# Fitting an antibody to a ferredoxin surface

The binder covers a patch of strands and neighbouring loops on the biphenyl dioxygenase ferredoxin subunit from Actinomycetes, a surface that mixes acidic, basic and nonpolar side chains.

Target sequence: MSEAFELVCAVADLPEVGGAPAVVGDVRMAIVRDEDGQVHAIDELCTHGAVSLAEGDVEGCEVECWLHGARFDLRSGQPQCPPAFAPVGVYAVRVMDENVYVDPTRRINA

The binder is an antibody Fv. Its residues carry the prefix HC (heavy chain) or LC (light chain) and are numbered sequentially along each chain, not by an antibody scheme. Residues without a prefix are the target's.

Starting design: VH: EVQLQQSGAELVKPGASVKISCKASGYTFTEHPMNWVKQSRGKSLEWIGYIVPSKGRTNYNQRFKGKATLTVDKSSSTAYIQLNSLTSEDSAVYYCARNIGFTNNQIDYWGQGTSVTVSS VL: DIVMTQTTSSLSASLGDRVTISCRASQDIAEYLNWYQQKPDGTVKLLLYYADELASGVPSRFSGSGSGTDYSLTISNLEPEDIATYYCQQTNGNVATFGGGTKLEIK

The two are predicted to dock like this:
């Protein structure tokens, strides 16, 4: 495993569906578990406003910003509807032995 | 000890439907998505989709929407794929395959495969 | 869909050889790549995941490498049980896709 991957948490530390905030390296992230059980790491702050996506509602493989209803695809970071027009960063994740590792230097959608 | 036991080979006529079972044992069935994969003779593997047993959520390869229907029976730890309106293009071996879970569609255990032959 | 290409469809080697099987993705897949072994009887097992992590119970003579779009599987000290077809699979996209396979035969 690349030396840039940092241990963030156990999978059990995450909600079954939903997110938790984390600081990985110098990056504020949301670590989000989708309805299919997949773990994602994204920029914590919504690109439309400074609201944490770690607290957003998760439906399918999308997260919704609480304040303005912006929705982002968790795999691509792409906004799915207004008011957001810019993607959020998505970072490389590895789950090994039920522990979540994230590489804060590797944005996989840019 | 993880085992995925698939139902036996099927010989069917064009236009018919078939339902293949995949009985899981040796792990908690509801904690792992179940994938289905098609392999035509002499060709590569094609991902059909997966089903999340706890909620019945499905994710299909668009190419198989309308052709394949994925279901589960949680009480028997069994996953199913139903293939409709069969043609010779559907003749293949079909595998169930367990997702490790948690990230990406990582498959760790495969069933033995079920051959489907669409005759005449 | 992300296209996975294994340009060598068949490879012949001698026992004890070191062989390398290549896999190229149509776009960067961030090492979200698995390798599978399919024996002649049709049984399939996972060899490697995340491009270079050895799956449980897999002999250390199997190894993987690569990044971005270019990946490889290496088998050192080839044994008779390694007669199989090897497939790469990417899992970065919404639709998981497989390479065309590389059939390994022993001379």
């Amino acid at each position: 495993m690349s030396e840039a991957f940092e241990l963030v948490c156990a999978v059990a530390d995450l909600p079954e569906v939903g997110g938790a905030p984390a600081v990985v390296g110098d990056v504020r992230m949301a670590i989000v578990r989708d309805e299919d059980g997949q773990v994602h790491a994204i920029d914590e702050l919504c690109t439309h406003g400074a609201v944490s996506l770690a607290e957003g509602d998760v439906e399918g493989c999308e997260v919704e910003c609480w304040l303005h209803g912006a929705r982002f695809d968790l795999r691509s970071g792409q906004p799915q509807c207004p008011p957001a027009f810019a993607p959020v960063g998505v970072y490389a994740v590895r789950v090994m032995d039920e522990n979540v590792y994230v590489d804060p230097t590797r944005r996989i959608n840019a | 000890e993880v085992q995925l036991q698939q139902s036996g080979a099927e010989l069917v006529k064009p236009g018919a439907s078939v339902k293949i079972s995949c009985k899981a044992s040796g792990y908690t069935f509801t904690e792992h998505p179940m994938n289905w994969v098609k392999q035509s003779r002499g060709k590569s593997l094609e991902w059909i989709g997966y089903i999340v047993p706890s909620k019945g959520r499905t994710n299909y390869n668009q190419r198989f929407k309308g052709k394949a229907t994925l279901t589960v029976d949680k009480s028997s730890s069994t996953a199913y794929i139903q293939l409709n309106s069969l043609t010779s293009e559907d003749s293949a071996v079909y595998y169930c395959a367990r997702n490790i879970g948690f990230t990406n569609n990582q498959i760790d255990y495969w069933g033995q495969g079920t051959s489907v032959t669409v005759s005449s | 869909d992300i296209v996975m290409t294994q340009t060598t469809s068949s490879l012949s080697a001698s026992l004890g050889d070191r062989v390398t099987i290549s896999c190229r993705a149509s776009q960067d897949i961030a090492e979200y790549l698995n390798w599978y072994q399919q024996k002649p009887d049709g049984t399939v097992k996972l060899l490697l995941y995340y491009a270079d992590e050895l799956a449980s119970g897999v002999p250390s003579r199997f190894s993987g490498s690569g990044s971005g779009t270019d990946y490889s599987l290496t088998i050192s000290n080839l044994e008779p049980e390694d007669i199989a077809t090897y497939y790469c699979q990417q899992t970065n996209g919404n639709v998981a896709t497989f390479g065309g396979g590389t059939k390994l035969e022993i001379k």

Every structure and every shift in binding described here comes from computation, with no experiment to confirm it. Each round alters the running best and is compared with it.

## Round 1

HC Tyr50, in CDR-H2, lies against Asp36 and hydrogen-bonds to it. What does HC Tyr50Trp do?

Prediction: The modelled interaction gets weaker, so the starting design stays. Tryptophan touches Asp36 and Gln38 but makes no hydrogen bond. The broader ring probably cannot make up for a hydroxyl well placed beside a carboxylate.

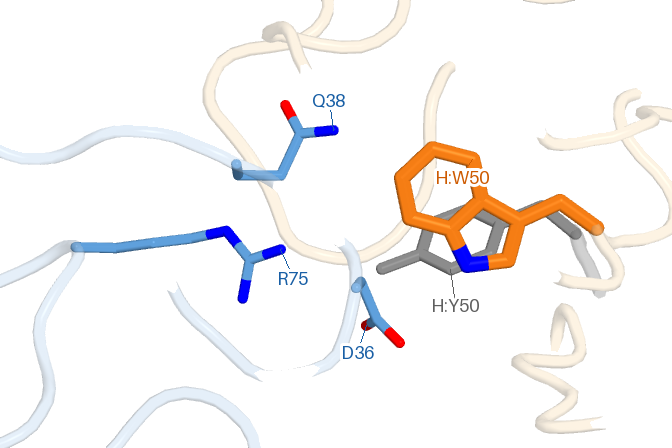
HC Tyr50Trp beside Asp36, Gln38 and Arg75, with the old side chain gray, the new one orange and target residues blue. Only one of the repeated predictions is pictured each time, with dashes for its possible hydrogen bonds; a bond that most other predictions lack is treated as absent in the text.

## Round 2

HC Asn105, in CDR-H3, grazes Gln38, and LC Asn92, in CDR-L3, grazes Ile108. How do HC Asn105Leu and LC Asn92Leu fare together?

Prediction: Predicted affinity rises, and both enter the running best. HC Leu105 has no lasting contact with the target, and LC Leu92 still only brushes Ile108. LC Tyr32 moves from Ile108 to Ala92, LC Asn94 settles against Arg75, and HC Arg57 loses its salt bridge to Glu35. The leucines may act indirectly by shaping their loops, though neither can be credited alone.

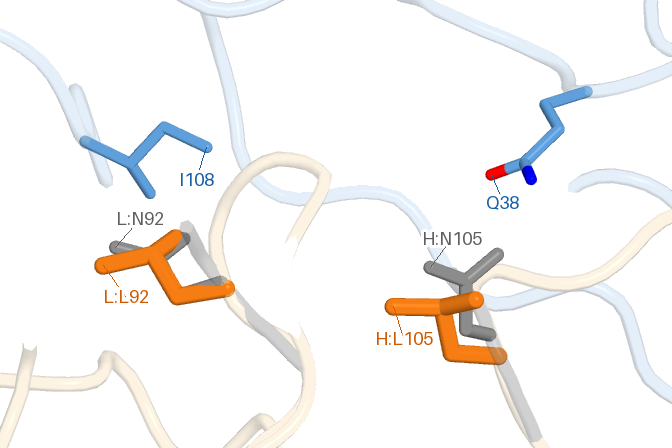
HC Asn105Leu and LC Asn92Leu with Gln38 and Ile108.

## Round 3

HC Phe102, in CDR-H3, rests against Val11, Arg33, Val95 and Glu98. What follows from HC Phe102Met?

Prediction: The design ranks about the same, and phenylalanine stays. Methionine gives up those contacts, while its backbone hydrogen-bonds to Gln38. Either the new bond compensates or the ring contributes less than its position suggests.

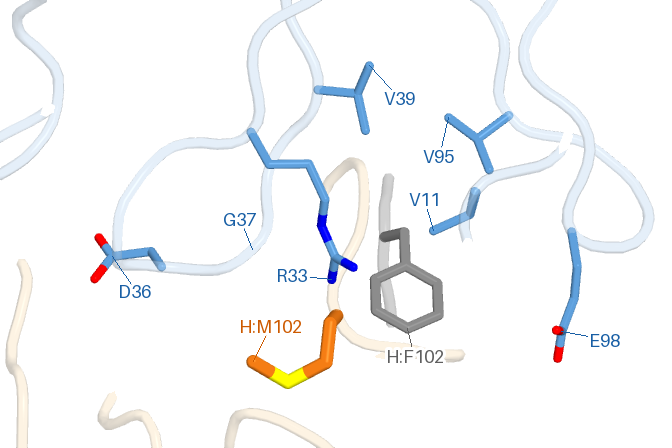
HC Phe102Met among Val11, Arg33, Val95 and Glu98.

## Round 4

HC Asn104, also in CDR-H3, sits against Gln38. What is the effect of HC Asn104Lys?

Prediction: The predicted effect is strongly negative, and the replacement is dropped. Lysine still meets Gln38 but also reaches Arg75, bringing two positive charges together. Repulsion is the likely cause.

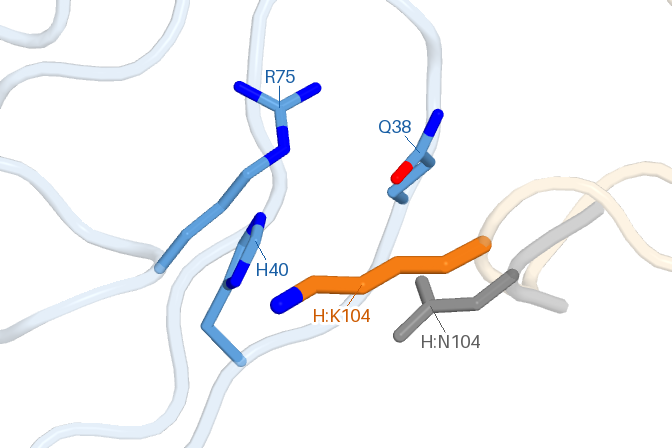
HC Asn104Lys near Gln38, His40 and Arg75.

## Round 5

HC Leu105 makes no consistent contact with the target. How does HC Leu105Lys compare?

Prediction: It ranks lower, so leucine remains. Lysine does not engage the target either, and direct contacts leave the result unexplained. A nonpolar side chain may support the CDR-H3 loop better than a charged one.

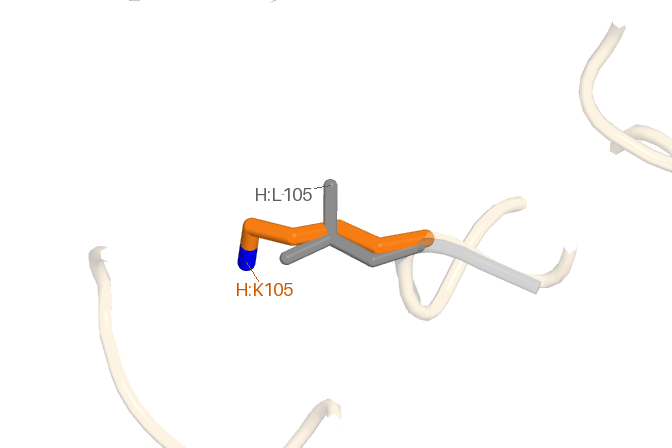
HC Leu105Lys, with no target residue close enough to be drawn.

## Round 6

LC Glu53, in CDR-L2, forms a salt bridge with Arg94, hydrogen-bonds to the Met1 backbone and lies against Met96. What happens with LC Glu53Asp?

Prediction: Predicted affinity falls, and glutamate is kept. Aspartate only skims Arg94 and Met96, and neighbouring LC Asp52 loses its own bridge to Arg94. The charge is unchanged, but a side chain one carbon shorter apparently cannot deliver it to the same partners.

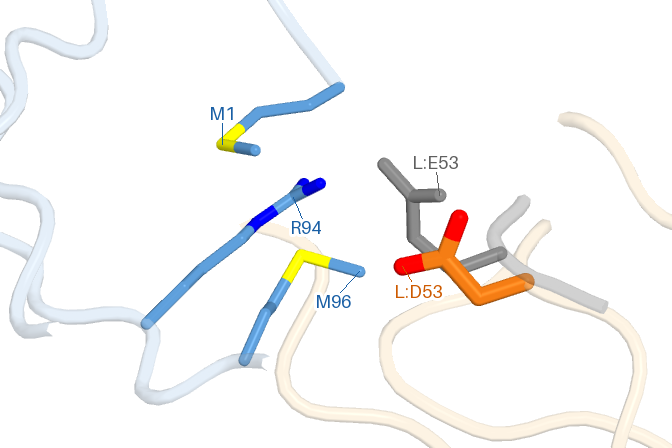
LC Glu53Asp with Met1, Arg94 and Met96.

## Round 7

LC Tyr50, in CDR-L2, leans on Arg94 and Met96. Its backbone hydrogen-bonds to Arg94, and its hydroxyl to the Val95 backbone. What does LC Tyr50Phe do?

Prediction: The replacement is predicted to destabilize the complex and is set aside. The ring still meets Arg94 and Met96, but both hydrogen bonds disappear, along with the LC Asp52 salt bridge. The hydroxyl seems to fix the ring against the target strand.

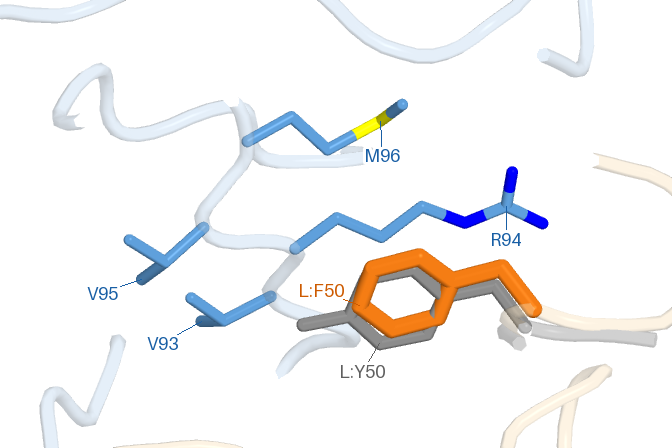
LC Tyr50Phe beside Val93, Arg94, Val95 and Met96.

## Round 8

With the same tyrosine again touching Arg94, Val95 and Met96, how does LC Tyr50Asn fare?

Prediction: The modelled interaction gets weaker, and tyrosine stays. Asparagine touches only Arg94, and both LC Asp52 and LC Glu53 lose their bridges to that arginine. Taken with round 7, this suggests that the site needs a polar group at the far end of a ring, since neither a bare ring nor a short amide matches tyrosine.

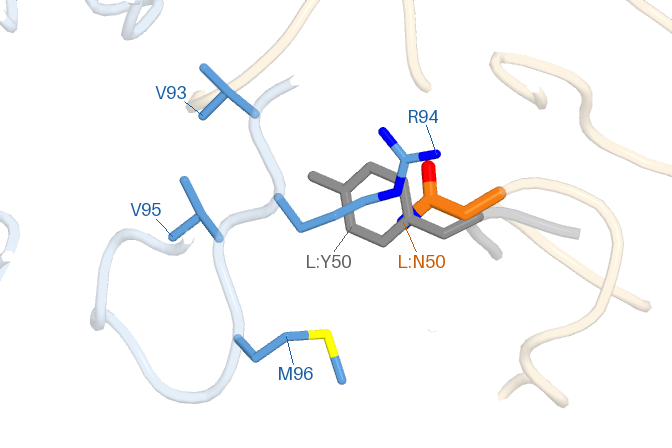
LC Tyr50Asn beside Val93, Arg94, Val95 and Met96.

## Round 9

HC Phe102 still lies among Val11, Arg33, Val95 and Glu98. What comes of HC Phe102Tyr?

Prediction: Predicted affinity is essentially unchanged, so the running best stands. Tyrosine keeps those contacts and adds a hydrogen bond to Glu98 and a backbone-to-backbone bond with Val39. Extra bonds need not pay, perhaps because the groups involved give up water to form them. As with methionine, the position appears tolerant.

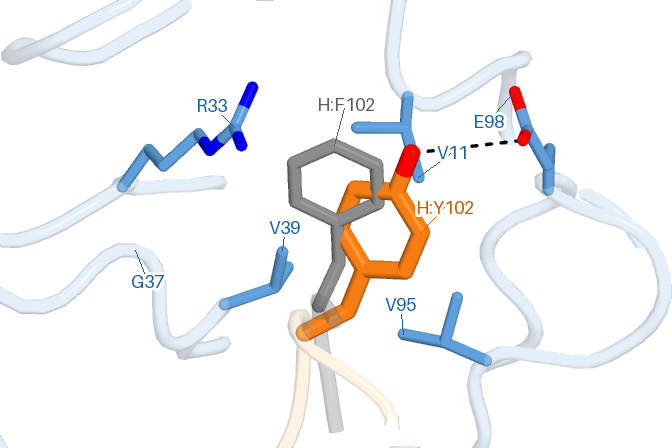
HC Phe102Tyr among Val11, Arg33, Val39, Val95 and Glu98.

## Round 10

LC Asp52, in CDR-L2, forms a salt bridge with Arg94. What is the effect of LC Asp52Tyr?

Prediction: The predicted effect is about neutral, and aspartate is retained. Tyrosine finds no stable partner, and LC Glu53 also loses its bridge to Arg94. Meanwhile the LC Ala30 backbone hydrogen-bonds to that arginine and LC Tyr49 meets Met96. These new contacts may offset the lost ion pairs.

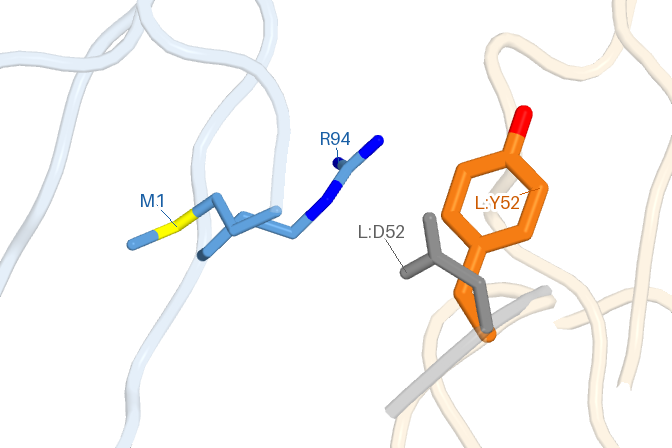
LC Asp52Tyr near Met1 and Arg94.

## Round 11

HC Val52, in CDR-H2, sits against Asp36. What happens with HC Val52Lys?

Prediction: The design ranks lower, and valine stays. Lysine hydrogen-bonds to the Glu35 backbone but forms no salt bridge and gives up the Asp36 contact. Nearby HC Lys55 loses its bridge to Glu35. With HC Arg57 also close, another positive charge may crowd the loop, whereas compact valine fits.

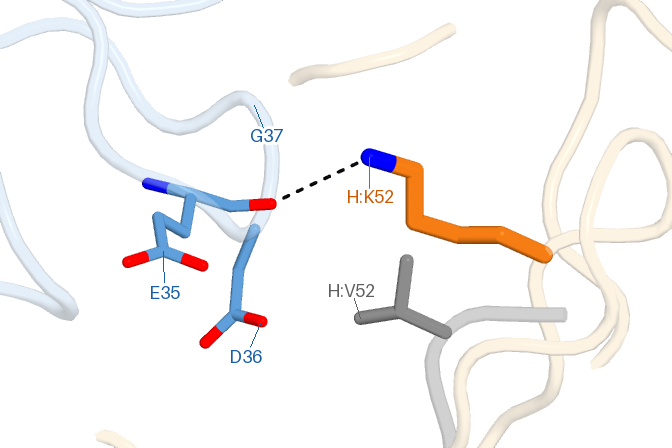
HC Val52Lys beside Glu35, Asp36 and Gly37.

## Round 12

HC Pro33, in CDR-H1, makes only glancing contact with Asp36. What does HC Pro33Ile do?

Prediction: It is predicted to stabilize the complex and joins the running best. Isoleucine itself just brushes Asp36 and Gln38. Around it, HC Tyr50 gains a hydrogen bond to Gln38, HC Arg57 regains its bridge to Glu35, and HC Lys55 trades its Glu35 salt bridge for a bond to that residue's backbone. The Val11 contact of HC Phe102 and the LC Asp52 bridge are lost. The benefit plausibly comes from better seating of CDR-H2.

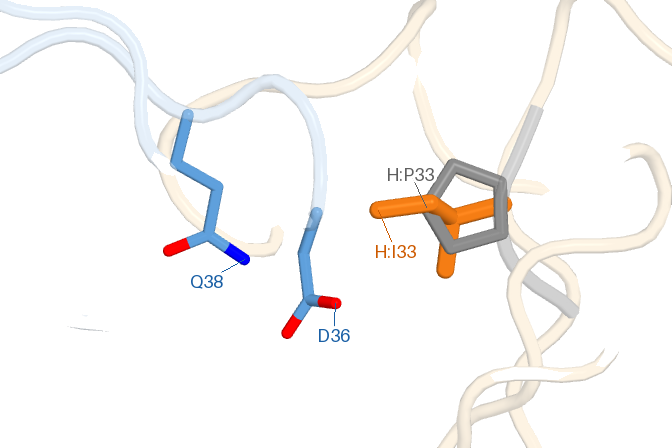
HC Pro33Ile with Asp36 and Gln38.

## Round 13

HC Tyr50 now lies against Asp36 and hydrogen-bonds to both Asp36 and Gln38. How does HC Tyr50Lys compare?

Prediction: Predicted affinity falls, so tyrosine is kept. Lysine forms a salt bridge with Asp36, but it loses the Gln38 bond and comes close to positively charged Arg75. Together with round 1, this suggests that a neutral hydroxyl suits a spot flanked by opposite charges.

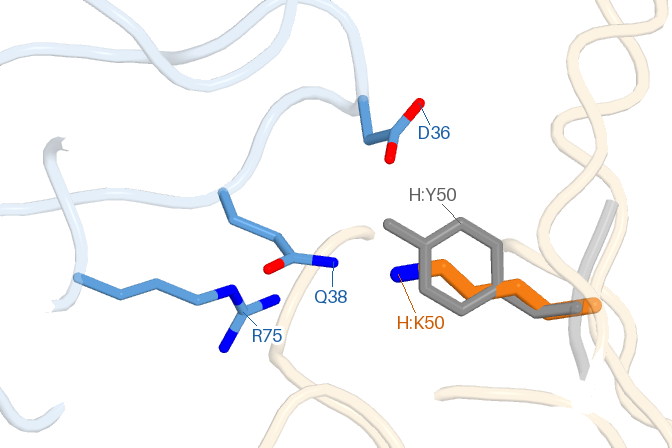
HC Tyr50Lys with Asp36, Gln38 and Arg75.

## Round 14

LC Tyr49, a framework residue just before CDR-L2, lightly touches Met96. What follows from LC Tyr49Glu?

Prediction: The modelled interaction gets stronger, and the replacement is carried forward. Glutamate's own contact with Met96 is just as faint. However, LC Asp52 recovers its bridge to Arg94, and LC Asn94 hydrogen-bonds to Asp34 and rests against Gln38. The effect looks indirect, possibly through added negative charge in the region facing Arg94.

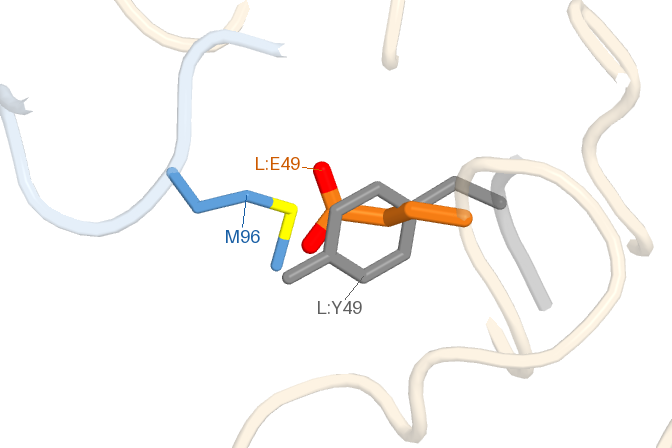
LC Tyr49Glu near Met96.

## Round 15

HC Lys55, in CDR-H2, hydrogen-bonds to the Glu35 backbone, while LC Asp28, in CDR-L1, forms a salt bridge with Arg106. How do HC Lys55Asn and LC Asp28Trp fare together?

Prediction: The design ranks far lower, and neither is kept. HC Asn55 hardly reaches Glu35, and LC Trp28 lies against Asn109. The binder shifts on the target, LC Tyr50 loses its hold on Val95 and Met96, and LC Asp52 parts from Arg94. Removing two polar anchors may let the interface slip, but the blame cannot be divided between them.

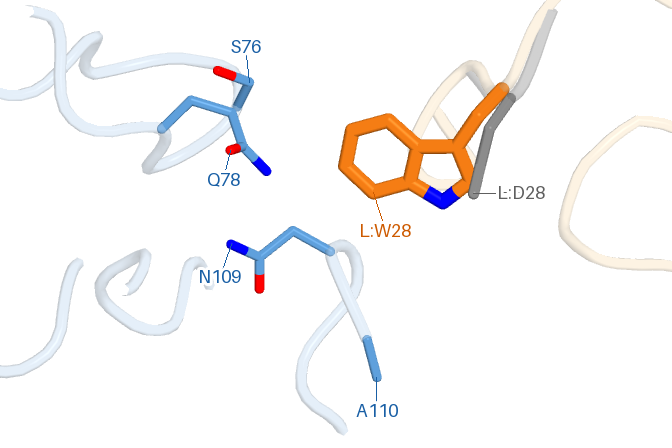
LC Asp28Trp near Ser76, Gln78, Asn109 and Ala110, with the old binder laid onto the new pose.

## The resulting design

The overall best is the round 14 design, carrying HC Pro33Ile, HC Asn105Leu, LC Tyr49Glu and LC Asn92Leu. It ranks far higher than the start, and its interface is predicted with confidence.

Final design: VH: EVQLQQSGAELVKPGASVKISCKASGYTFTEHIMNWVKQSRGKSLEWIGYIVPSKGRTNYNQRFKGKATLTVDKSSSTAYIQLNSLTSEDSAVYYCARNIGFTNLQIDYWGQGTSVTVSS VL: DIVMTQTTSSLSASLGDRVTISCRASQDIAEYLNWYQQKPDGTVKLLLEYADELASGVPSRFSGSGSGTDYSLTISNLEPEDIATYYCQQTLGNVATFGGGTKLEIK

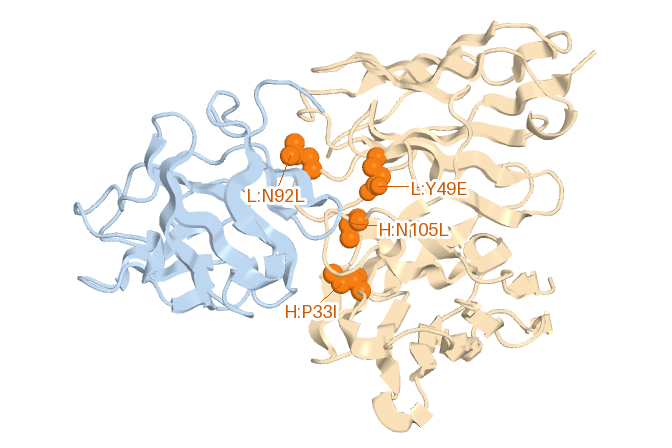
The whole final complex, with the target pale blue, the binder pale orange and side chains that differ from the start as orange spheres.

## What this target wants

At Glu35, Asp36 and Gln38, the predictions favor a hydrogen-bonding tyrosine at HC 50 and a compact valine at HC 52, with HC Lys55 and HC Arg57 reaching the acidic loop. LC Asn94 adds hydrogen bonds to Asp34 and Gln38.

Along Arg94, Val95 and Met96, they favor LC Tyr50 with both ring and hydroxyl, and the full reach of glutamate at LC 53. The best model also pairs LC Asp28 and LC Glu31 with Arg106, and bonds LC Tyr32 to the Val93 backbone. HC 102 and LC 52 tolerate the alternatives tried.

All the predicted gains come from positions with little direct contact: isoleucine at HC 33, glutamate at LC 49, and the leucine pair at HC 105 and LC 92.

The predictions argue against positive charge near Arg75, especially at HC 104, and against lysine at HC 52 or HC 105. They also disfavor stripping the hydroxyl from either Tyr50 of the binder, shortening LC Glu53, or giving up HC Lys55 and LC Asp28 together.